# Mutating an antibody against an Algibacter sorting-domain protein

The target is a T9SS type A sorting domain-containing protein from Algibacter sp., and the sequence may cover just one domain.

Target sequence: VSQNYIYYQNTSNTLYVKKLNSAVRKLSLINMRGQAIMEFTDVSRERLENGIQFNNVSTGAYVVCMRTEANEVLTKKVIVK

The site combines strand residues (Y7, Y8, Q9, Y16, K76), loops (N10, T11, S12, K18, K19, Q53, K81) and helical stretches (Q3, N4, Y5, E49, N50). The binder is an antibody Fv.

Starting design: VH: QVQLQQSGPELVKPGASVKISCKASGYTFTDYNMNWVKQRPGQGLEWIGRIYPKNGDTNYSEKFKGKATLTADKSSSTAYMHLSSLTSVDSAVYFCARNHKKTPGAGRLAYWGQGTSVTVSS VL: DILLTQSPAILSVSPGERVSLSCRASQSVEMDLHWYQQRTNGSPRPLIKYADELLSGIPSRFSGSGSGTDFTLNINSVESEDIADYFCQQLFDYPATFGAGTKLELK

Structure prediction before any mutation:
Amino acid sequence: VSQNYIYYQNTSNTLYVKKLNSAVRKLSLINMRGQAIMEFTDVSRERLENGIQFNNVSTGAYVVCMRTEANEVLTKKVIVK
Amino acid sequence: QVQLQQSGPELVKPGASVKISCKASGYTFTDYNMNWVKQRPGQGLEWIGRIYPKNGDTNYSEKFKGKATLTADKSSSTAYMHLSSLTSVDSAVYFCARNHKKTPGAGRLAYWGQGTSVTVSS
Amino acid sequence: DILLTQSPAILSVSPGERVSLSCRASQSVEMDLHWYQQRTNGSPRPLIKYADELLSGIPSRFSGSGSGTDFTLNINSVESEDIADYFCQQLFDYPATFGAGTKLELK
């Protein structure tokens, strides 16, 4: 299992997930108060690689939380500017 | 095929202004951000800013705020960069370059104009 | 701003040599590092996206590697047409920035 990369590209307001070998059942953007402010279901590998655009997200730190089709939970702190 | 045709070389005196044009063809001009990049010998490339022609939204590198102003004319599919209060450090080749995808803000630069040389001399 | 430091500034080579060009970021840019080639009197040409993804139409002698802060562009066996300037670009954080470039020249 290769290392995957979850990161937020601030120049385009786009979340990228690279090197993940599965689709995800749920992808959530969670603020520091624990609230899921955006959620996506059934996100394909292709969409993850091509990027998911976030609109109207306030500047701050967030946690990206994903549940893969194999029920693995992946998290990553990202900074939205 | 995507083409970006820039206006010709400029030789100007310190304190003057210049307006560089970038005429786009081969794609829907309003769907993609147009970026501007400065290149001085030995200094590499510097991103100046971008404009989204559909609504005129812009972002600038802090370094170029007050120096560069980006506009776009949808009817002629032409982007413009106005450079003000020119000094010797503004002497450079300036490129327009289109984002690869229809993403907001700056992105990977897939198509570049041929460059416009600006020379500021006393 | 994220500073990209490219080294060496100038690299003199003979055809057939393997070369490696370095790009180091002042903070992690994850995989958000892209490479361009610029031949004399030309405009930059995209080579590699997202650190290691070779773009369509680029010869397979080019490859990229790295993540985080340290990135490398490799040319396995340099050809004369590869003589050019090479720039890295990060898109991770505003403002987008480029390195100062590495000039690849004939020995």

Antibody residues are marked HC (heavy chain) or LC (light chain) and numbered sequentially along each chain. Unmarked residues belong to the target. Each mutant is built on and compared with the working design, the best so far. All structures and binding effects are computed, not measured, and may be mistaken.

## 1. HC P104S + LC D32Y

Problem: What do serine in CDR-H3 and tyrosine in CDR-L1 do to the starting design?

Solution: By the model, this mutant is much less likely to bind, and it is dropped. HC P104 normally rests against S12 and Q53, while LC D32 lies against Y7 and hydrogen-bonds to Q9. No reliable pose emerges. Serine may loosen the loop, or tyrosine may crowd the strand.

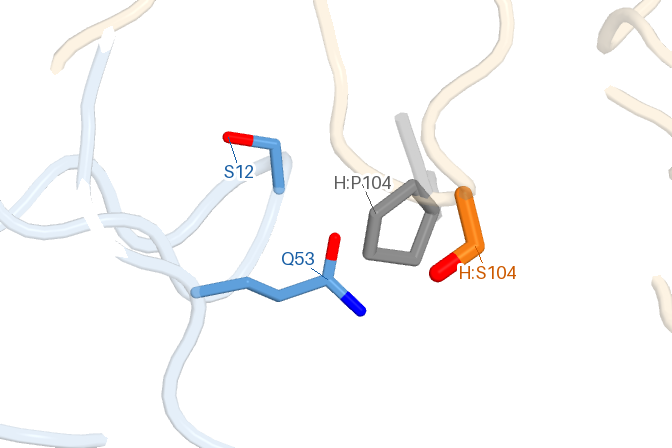
HC P104S near S12 and Q53, laid onto the earlier pose, with the old side chain gray, the new one orange and target residues blue. In every panel, a dashed line is a polar contact in that particular model; some don't hold up in repeat predictions, and the text doesn't count them.

## 2. LC F92W + LC D93G

Problem: How does CDR-L3 fare with tryptophan and glycine side by side?

Solution: Binding becomes far less likely in the model, which cannot place the antibody with confidence. In the working design, which stays, LC F92 packs against Y7 and LC D93 forms a salt bridge with K81. Glycine removes that charge and tryptophan adds bulk, so either could be responsible.

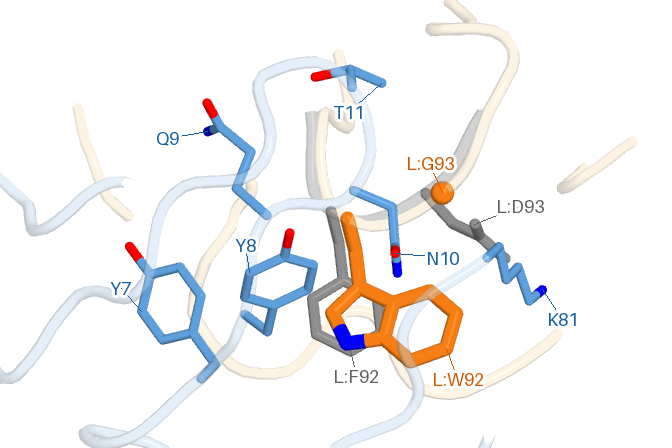
LC F92W + LC D93G beside Y7, N10 and K81.

## 3. LC L91I + LC A96L

Problem: What follows from isoleucine and leucine at these CDR-L3 positions?

Solution: The mutant is more likely to bind, by the model, and becomes the working design. LC I91 keeps the leucine's packing on Q9 and its backbone hydrogen bond to T11. LC L96 packs against T11, which alanine only grazed, and LC D93 gains a hydrogen bond to N10. A snugger fit around T11 is a plausible cause, though neither mutation is tested alone.

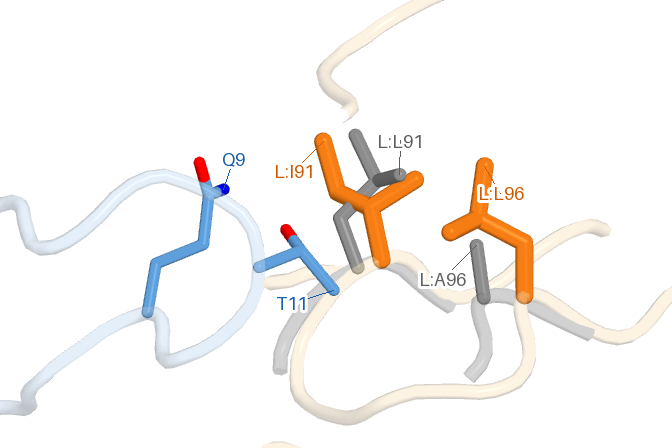
LC L91I + LC A96L beside Q9 and T11.

## 4. HC A106T + LC D32N

Problem: What happens with threonine in CDR-H3 and an amide replacing an acid in CDR-L1?

Solution: The predicted chance of binding is about the same, so the working design stays. HC T106 preserves the backbone bonding to T11. LC N32 still hydrogen-bonds to Q9 and trades packing on Y7 for a bond to the Y8 backbone, while LC E30 loses its salt bridge with K76. LC position 32 apparently can do without a charge.

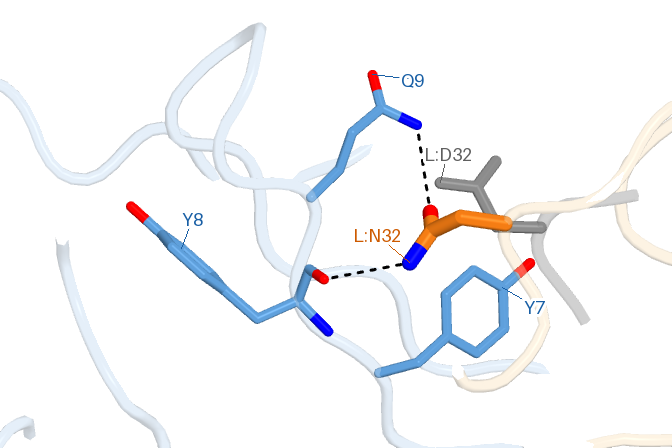
LC D32N beside Y7, Y8 and Q9.

## 5. LC E30R + LC Y94E

Problem: What comes of a charge reversal in CDR-L1 and a new acid in CDR-L3?

Solution: The model rates this mutant much less likely to bind, and it is discarded without a dependable pose. LC E30 had paired with K76, and LC Y94 had covered T11 and hydrogen-bonded to its backbone. Arginine could repel K76, and glutamate offers no ring to cover T11.

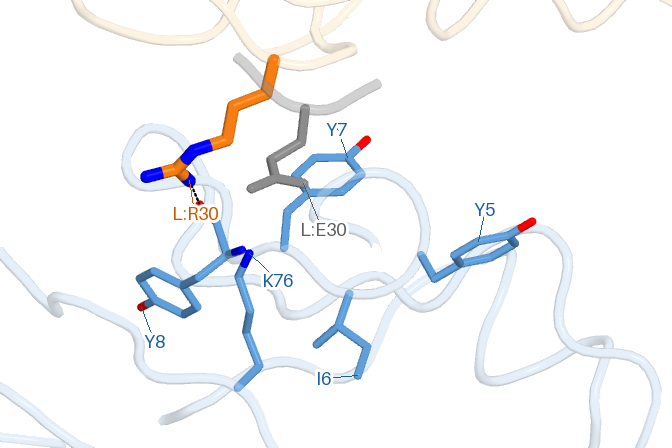
LC E30R beside Y7 and K76.

## 6. LC D32S + LC Y94R

Problem: How do serine in CDR-L1 and arginine in CDR-L3 compare with the current residues?

Solution: They leave the antibody far less likely to bind, by the model, and are not kept. LC S32 still hydrogen-bonds to Q9 but no longer packs on Y7 or Q9. LC R94 touches T11, its hydrogen bond shifting to the N10 backbone. Framework residue LC S67 moves from Y5 to N4. Hydrogen bonds alone may not make up for a poorer fit.

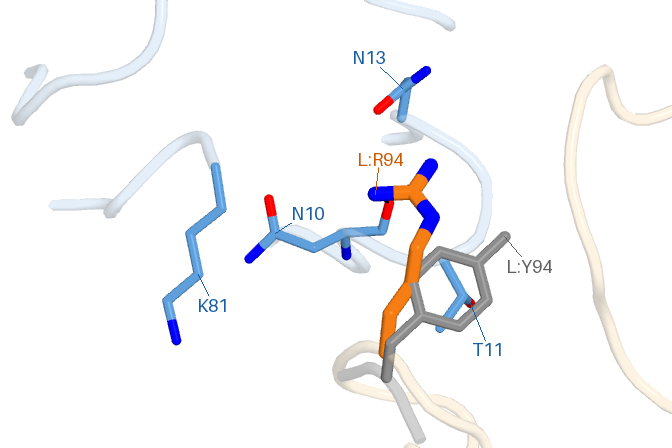
LC Y94R beside N10 and T11.

## 7. LC D32W + LC Y94N

Problem: What if LC position 32 grows while LC position 94 shrinks?

Solution: Predicted binding is much less likely, and the working design stands. No trustworthy pose is found. Tryptophan may be too large for the aspartate's place against Y7 and Q9, and asparagine too small to replace tyrosine over T11.

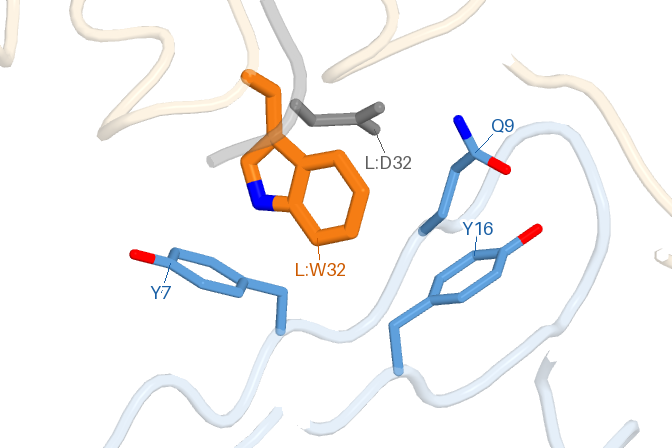
LC D32W beside Y7, Q9 and Y16.

## 8. LC E30R + LC F92H

Problem: What does arginine in CDR-L1 do alongside histidine in CDR-L3?

Solution: By the model, this pair makes binding more likely, and the mutant becomes the working design. LC R30 gives up the salt bridge and sits near the like-charged K76, but it hydrogen-bonds to N4 and packs on N4 and Y7. LC H92 keeps the backbone bond to N10 while leaving Y7, which now hydrogen-bonds to LC D32. LC S67 shifts from Y5 to N4.

The new polar contacts may outweigh the repulsion. Since mutant 5 also carries LC R30, suspicion there moves toward LC Y94E.

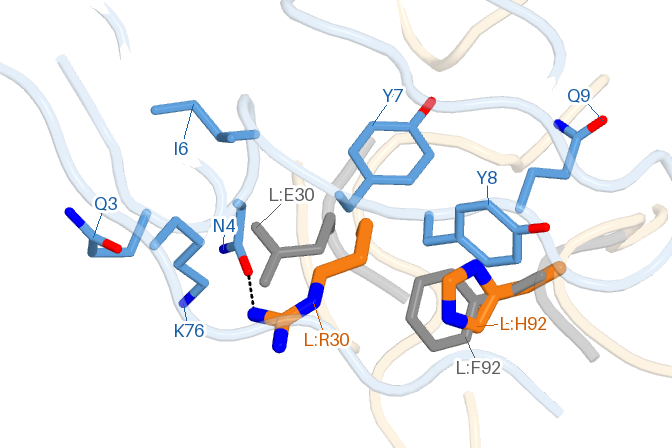
LC E30R + LC F92H beside N4, Y7 and K76.

## 9. HC P104D + LC E53D

Problem: What is the effect of an aspartate in each of CDR-H3 and CDR-L2?

Solution: The mutant is rejected as far less likely to bind in the model, and its pose is uncertain. HC P104 had packed on Q53, and LC E53 had formed a salt bridge with K18, close to the acidic E49. Losing proline may relax the loop, and the shorter acid may fall short of K18.

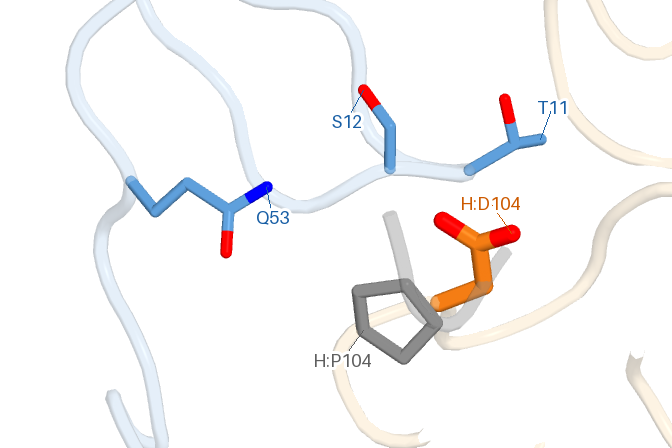
HC P104D beside S12 and Q53.

## 10. LC Y50W + LC Y94W

Problem: What changes when tryptophans replace tyrosines in CDR-L2 and CDR-L3?

Solution: The modelled likelihood of binding hardly moves, and the working design is retained. LC W50 still packs on Y16 and K18, and LC W94 on T11, but the tyrosines' hydrogen bonds disappear. HC T103 and HC P104 lose touch with S12 and Q53, while HC A106 gains packing on T11 and LC R30 bonds to the Q3 backbone. Large rings may matter more here than hydroxyls.

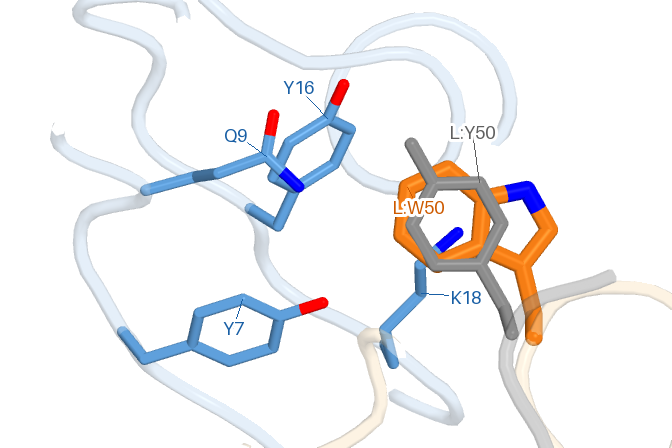
LC Y50W beside Y16 and K18.

## 11. HC A106Q + LC H92Y

Problem: How does the design respond to glutamine in CDR-H3 and tyrosine in CDR-L3?

Solution: It is less likely to bind, by the model, so neither mutation is kept. HC Q106 packs on T11 but retains only part of the backbone bonding. LC Y92 brings a ring back against Y7, while LC D32 loses its hydrogen bond there, hinting that the two compete. CDR-H3 packing on S12 and Q53 also goes.

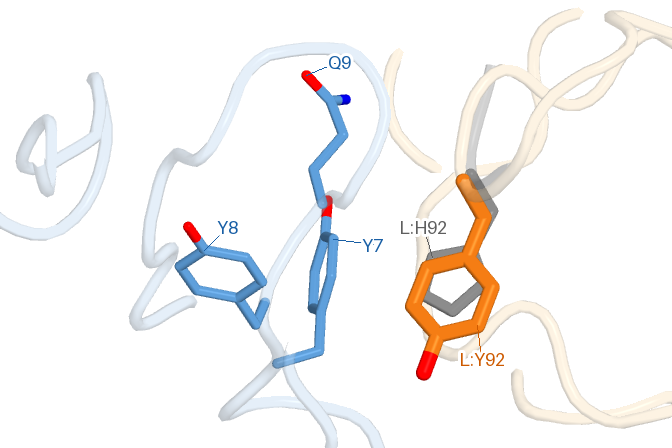
LC H92Y beside Y7, Y8 and Q9.

## 12. HC G105N + LC H92S

Problem: What results from asparagine in CDR-H3 and serine in CDR-L3?

Solution: The model finds binding much less likely, and the mutant is set aside. HC N105 packs on S12 and bonds to its backbone, where glycine made only glancing contact. However, HC K101 loses its bond to the N50 backbone, and HC T103 and HC P104 lose their packing. LC S92 no longer bonds to the N10 backbone. Both loops seem to sit less well.

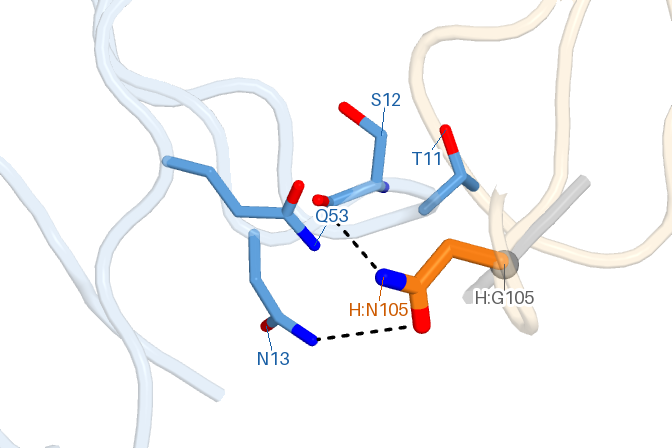
HC G105N beside T11, S12 and Q53.

## 13. LC I91Q + LC L96Y

Problem: What do glutamine and tyrosine do in place of these aliphatic CDR-L3 residues?

Solution: They make the antibody far less likely to bind, by the model, and are dropped. LC Q91 keeps the backbone bond to T11 but stops packing on Q9. LC Y96 still touches T11, yet HC A106 loses its bonding to that residue. The larger ring may be pushing CDR-H3 aside.

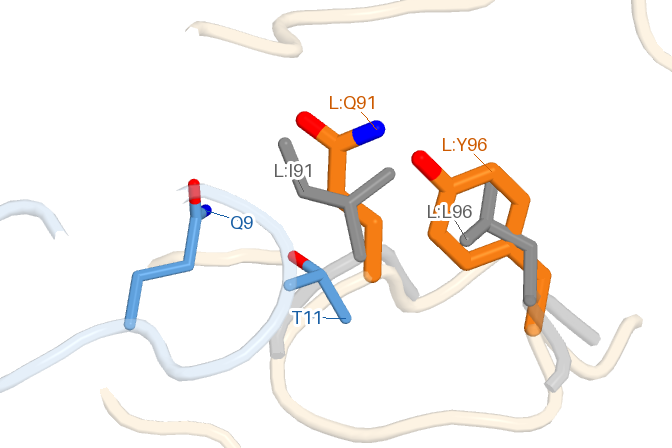
LC I91Q + LC L96Y beside Q9 and T11.

## 14. HC G105A + LC I91T

Problem: How does alanine in CDR-H3 combine with threonine in CDR-L3?

Solution: This mutant is predicted to be much less likely to bind and is not carried forward. HC A105 packs on S12, but its neighbours lose their packing on S12 and Q53 and a backbone bond to T11. LC T91 exchanges packing on Q9 for a backbone hydrogen bond. The loop may need glycine's flexibility, or Q9 may need a nonpolar neighbour.

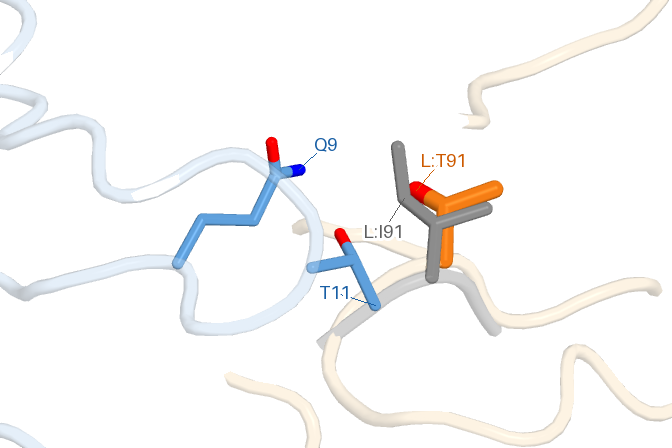
LC I91T beside Q9 and T11.

## 15. LC D32K + LC E53D

Problem: What happens with lysine in CDR-L1 and aspartate in CDR-L2?

Solution: Binding is far less likely by the model, which settles on no convincing pose, and the working design stays. A long, positive lysine probably cannot reproduce the hydrogen bonds from LC D32 to Y7 and Q9. As in mutant 9, shortening LC E53 may also weaken its pairing with K18.

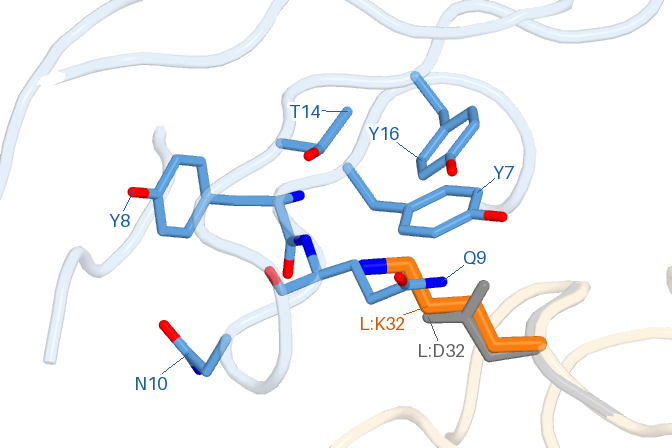
LC D32K near Y7 and Q9, laid onto the earlier pose.

## 16. LC D32G + LC L96V

Problem: What is the effect of trimming side chains in CDR-L1 and CDR-L3?

Solution: The trimmed mutant is much less likely to bind in the model and is discarded. Its placement is unreliable. Glycine has no side chain to offer Y7 and Q9, and valine may not reach T11 as leucine does.

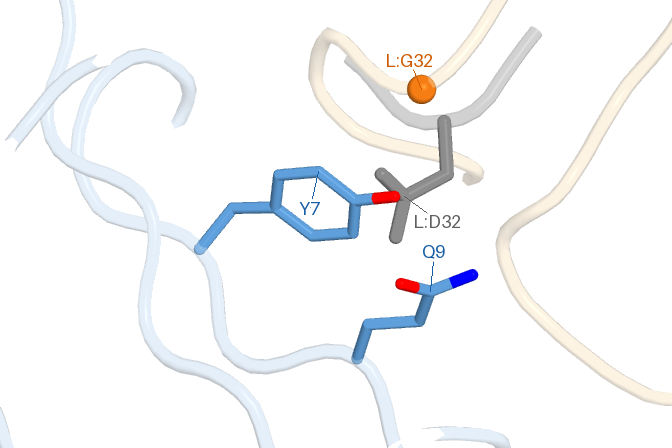
LC D32G beside Y7 and Q9.

## 17. LC Y50W + LC Y94L

Problem: How does tryptophan in CDR-L2 fare with leucine in CDR-L3?

Solution: By the model, binding is far less likely, so the working design holds. The new side chains keep the packing on Y16, K18 and T11 without the tyrosines' hydrogen bonds. LC L96 loses contact with T11, and LC E53 its salt bridge with K18. Mutant 10 differs only in having LC W94, which suggests that this position needs a large aromatic ring.

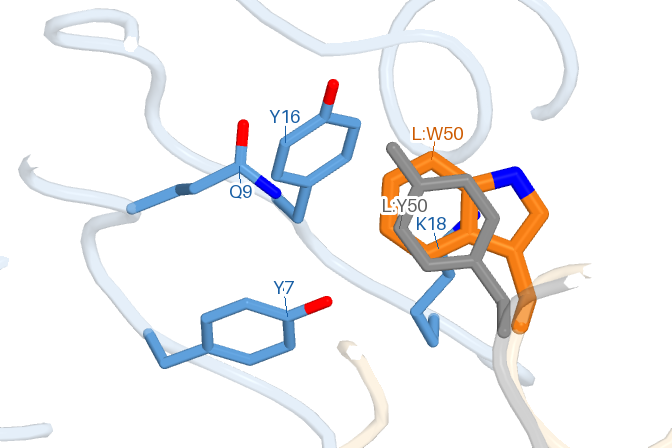
LC Y50W beside Y16 and K18.

## 18. HC K101S + HC G105S

Problem: What do two serines do in CDR-H3?

Solution: The model judges the mutant much less likely to bind, and it is not adopted. HC S101 makes no lasting contact, whereas lysine reached the N50 backbone. HC S105 bonds to the T11 backbone, but HC A106 loses its own backbone bond there, and packing on S12 and Q53 disappears. A side chain at HC position 105 may again distort the loop.

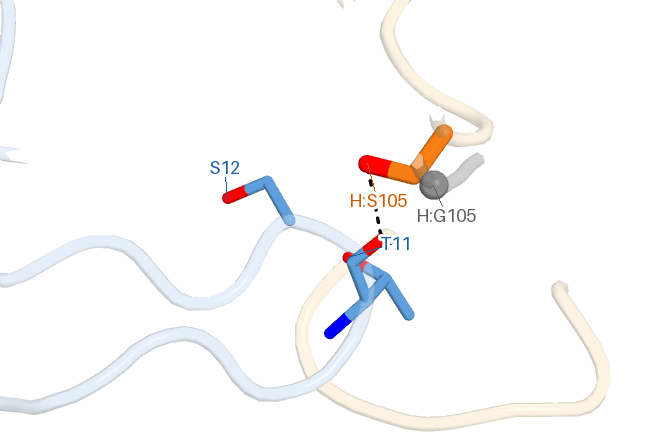
HC G105S beside T11 and S12.

## What the target wants from a binder

The best design is mutant 8, carrying LC E30R + LC L91I + LC F92H + LC A96L. By the model, it is far more likely to bind than the starting design, and its interface is predicted with confidence.

Final design: VH: QVQLQQSGPELVKPGASVKISCKASGYTFTDYNMNWVKQRPGQGLEWIGRIYPKNGDTNYSEKFKGKATLTADKSSSTAYMHLSSLTSVDSAVYFCARNHKKTPGAGRLAYWGQGTSVTVSS VL: DILLTQSPAILSVSPGERVSLSCRASQSVRMDLHWYQQRTNGSPRPLIKYADELLSGIPSRFSGSGSGTDFTLNINSVESEDIADYFCQQIHDYPLTFGAGTKLELK

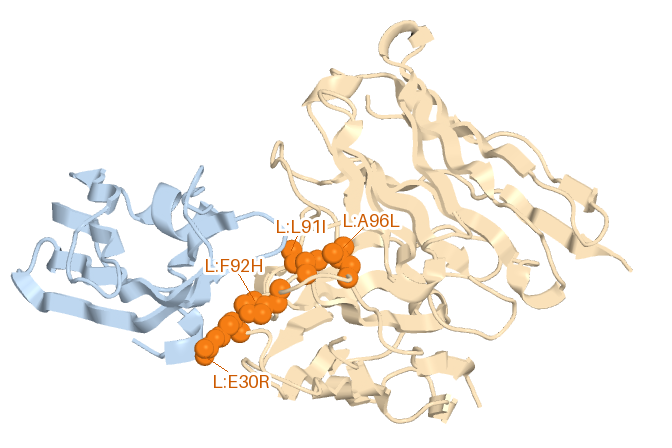
The whole final complex, with the target pale blue, the binder pale orange and side chains that differ from the start as orange spheres.

The predictions favor enclosing Q9, N10 and T11. That means aliphatic side chains at LC I91 and LC L96, a large aromatic ring at LC position 94, and backbone hydrogen bonds from LC H92 and HC A106. Beside Y7 and Q9, they favor aspartate or asparagine at LC position 32. Around the edge, the preferred design sets LC R30 against N4, an aromatic LC Y50 against Y16, and the acids LC E53, LC D52 and LC D93 against K18, K19 and K81.

The predictions disfavor mutants that replace HC P104 or HC G105, shorten LC E53, make LC position 91 polar, remove the ring at LC position 94, or put bulky, tiny or positive residues at LC position 32. Because mutations come in pairs, most of these single-position lessons remain inferences.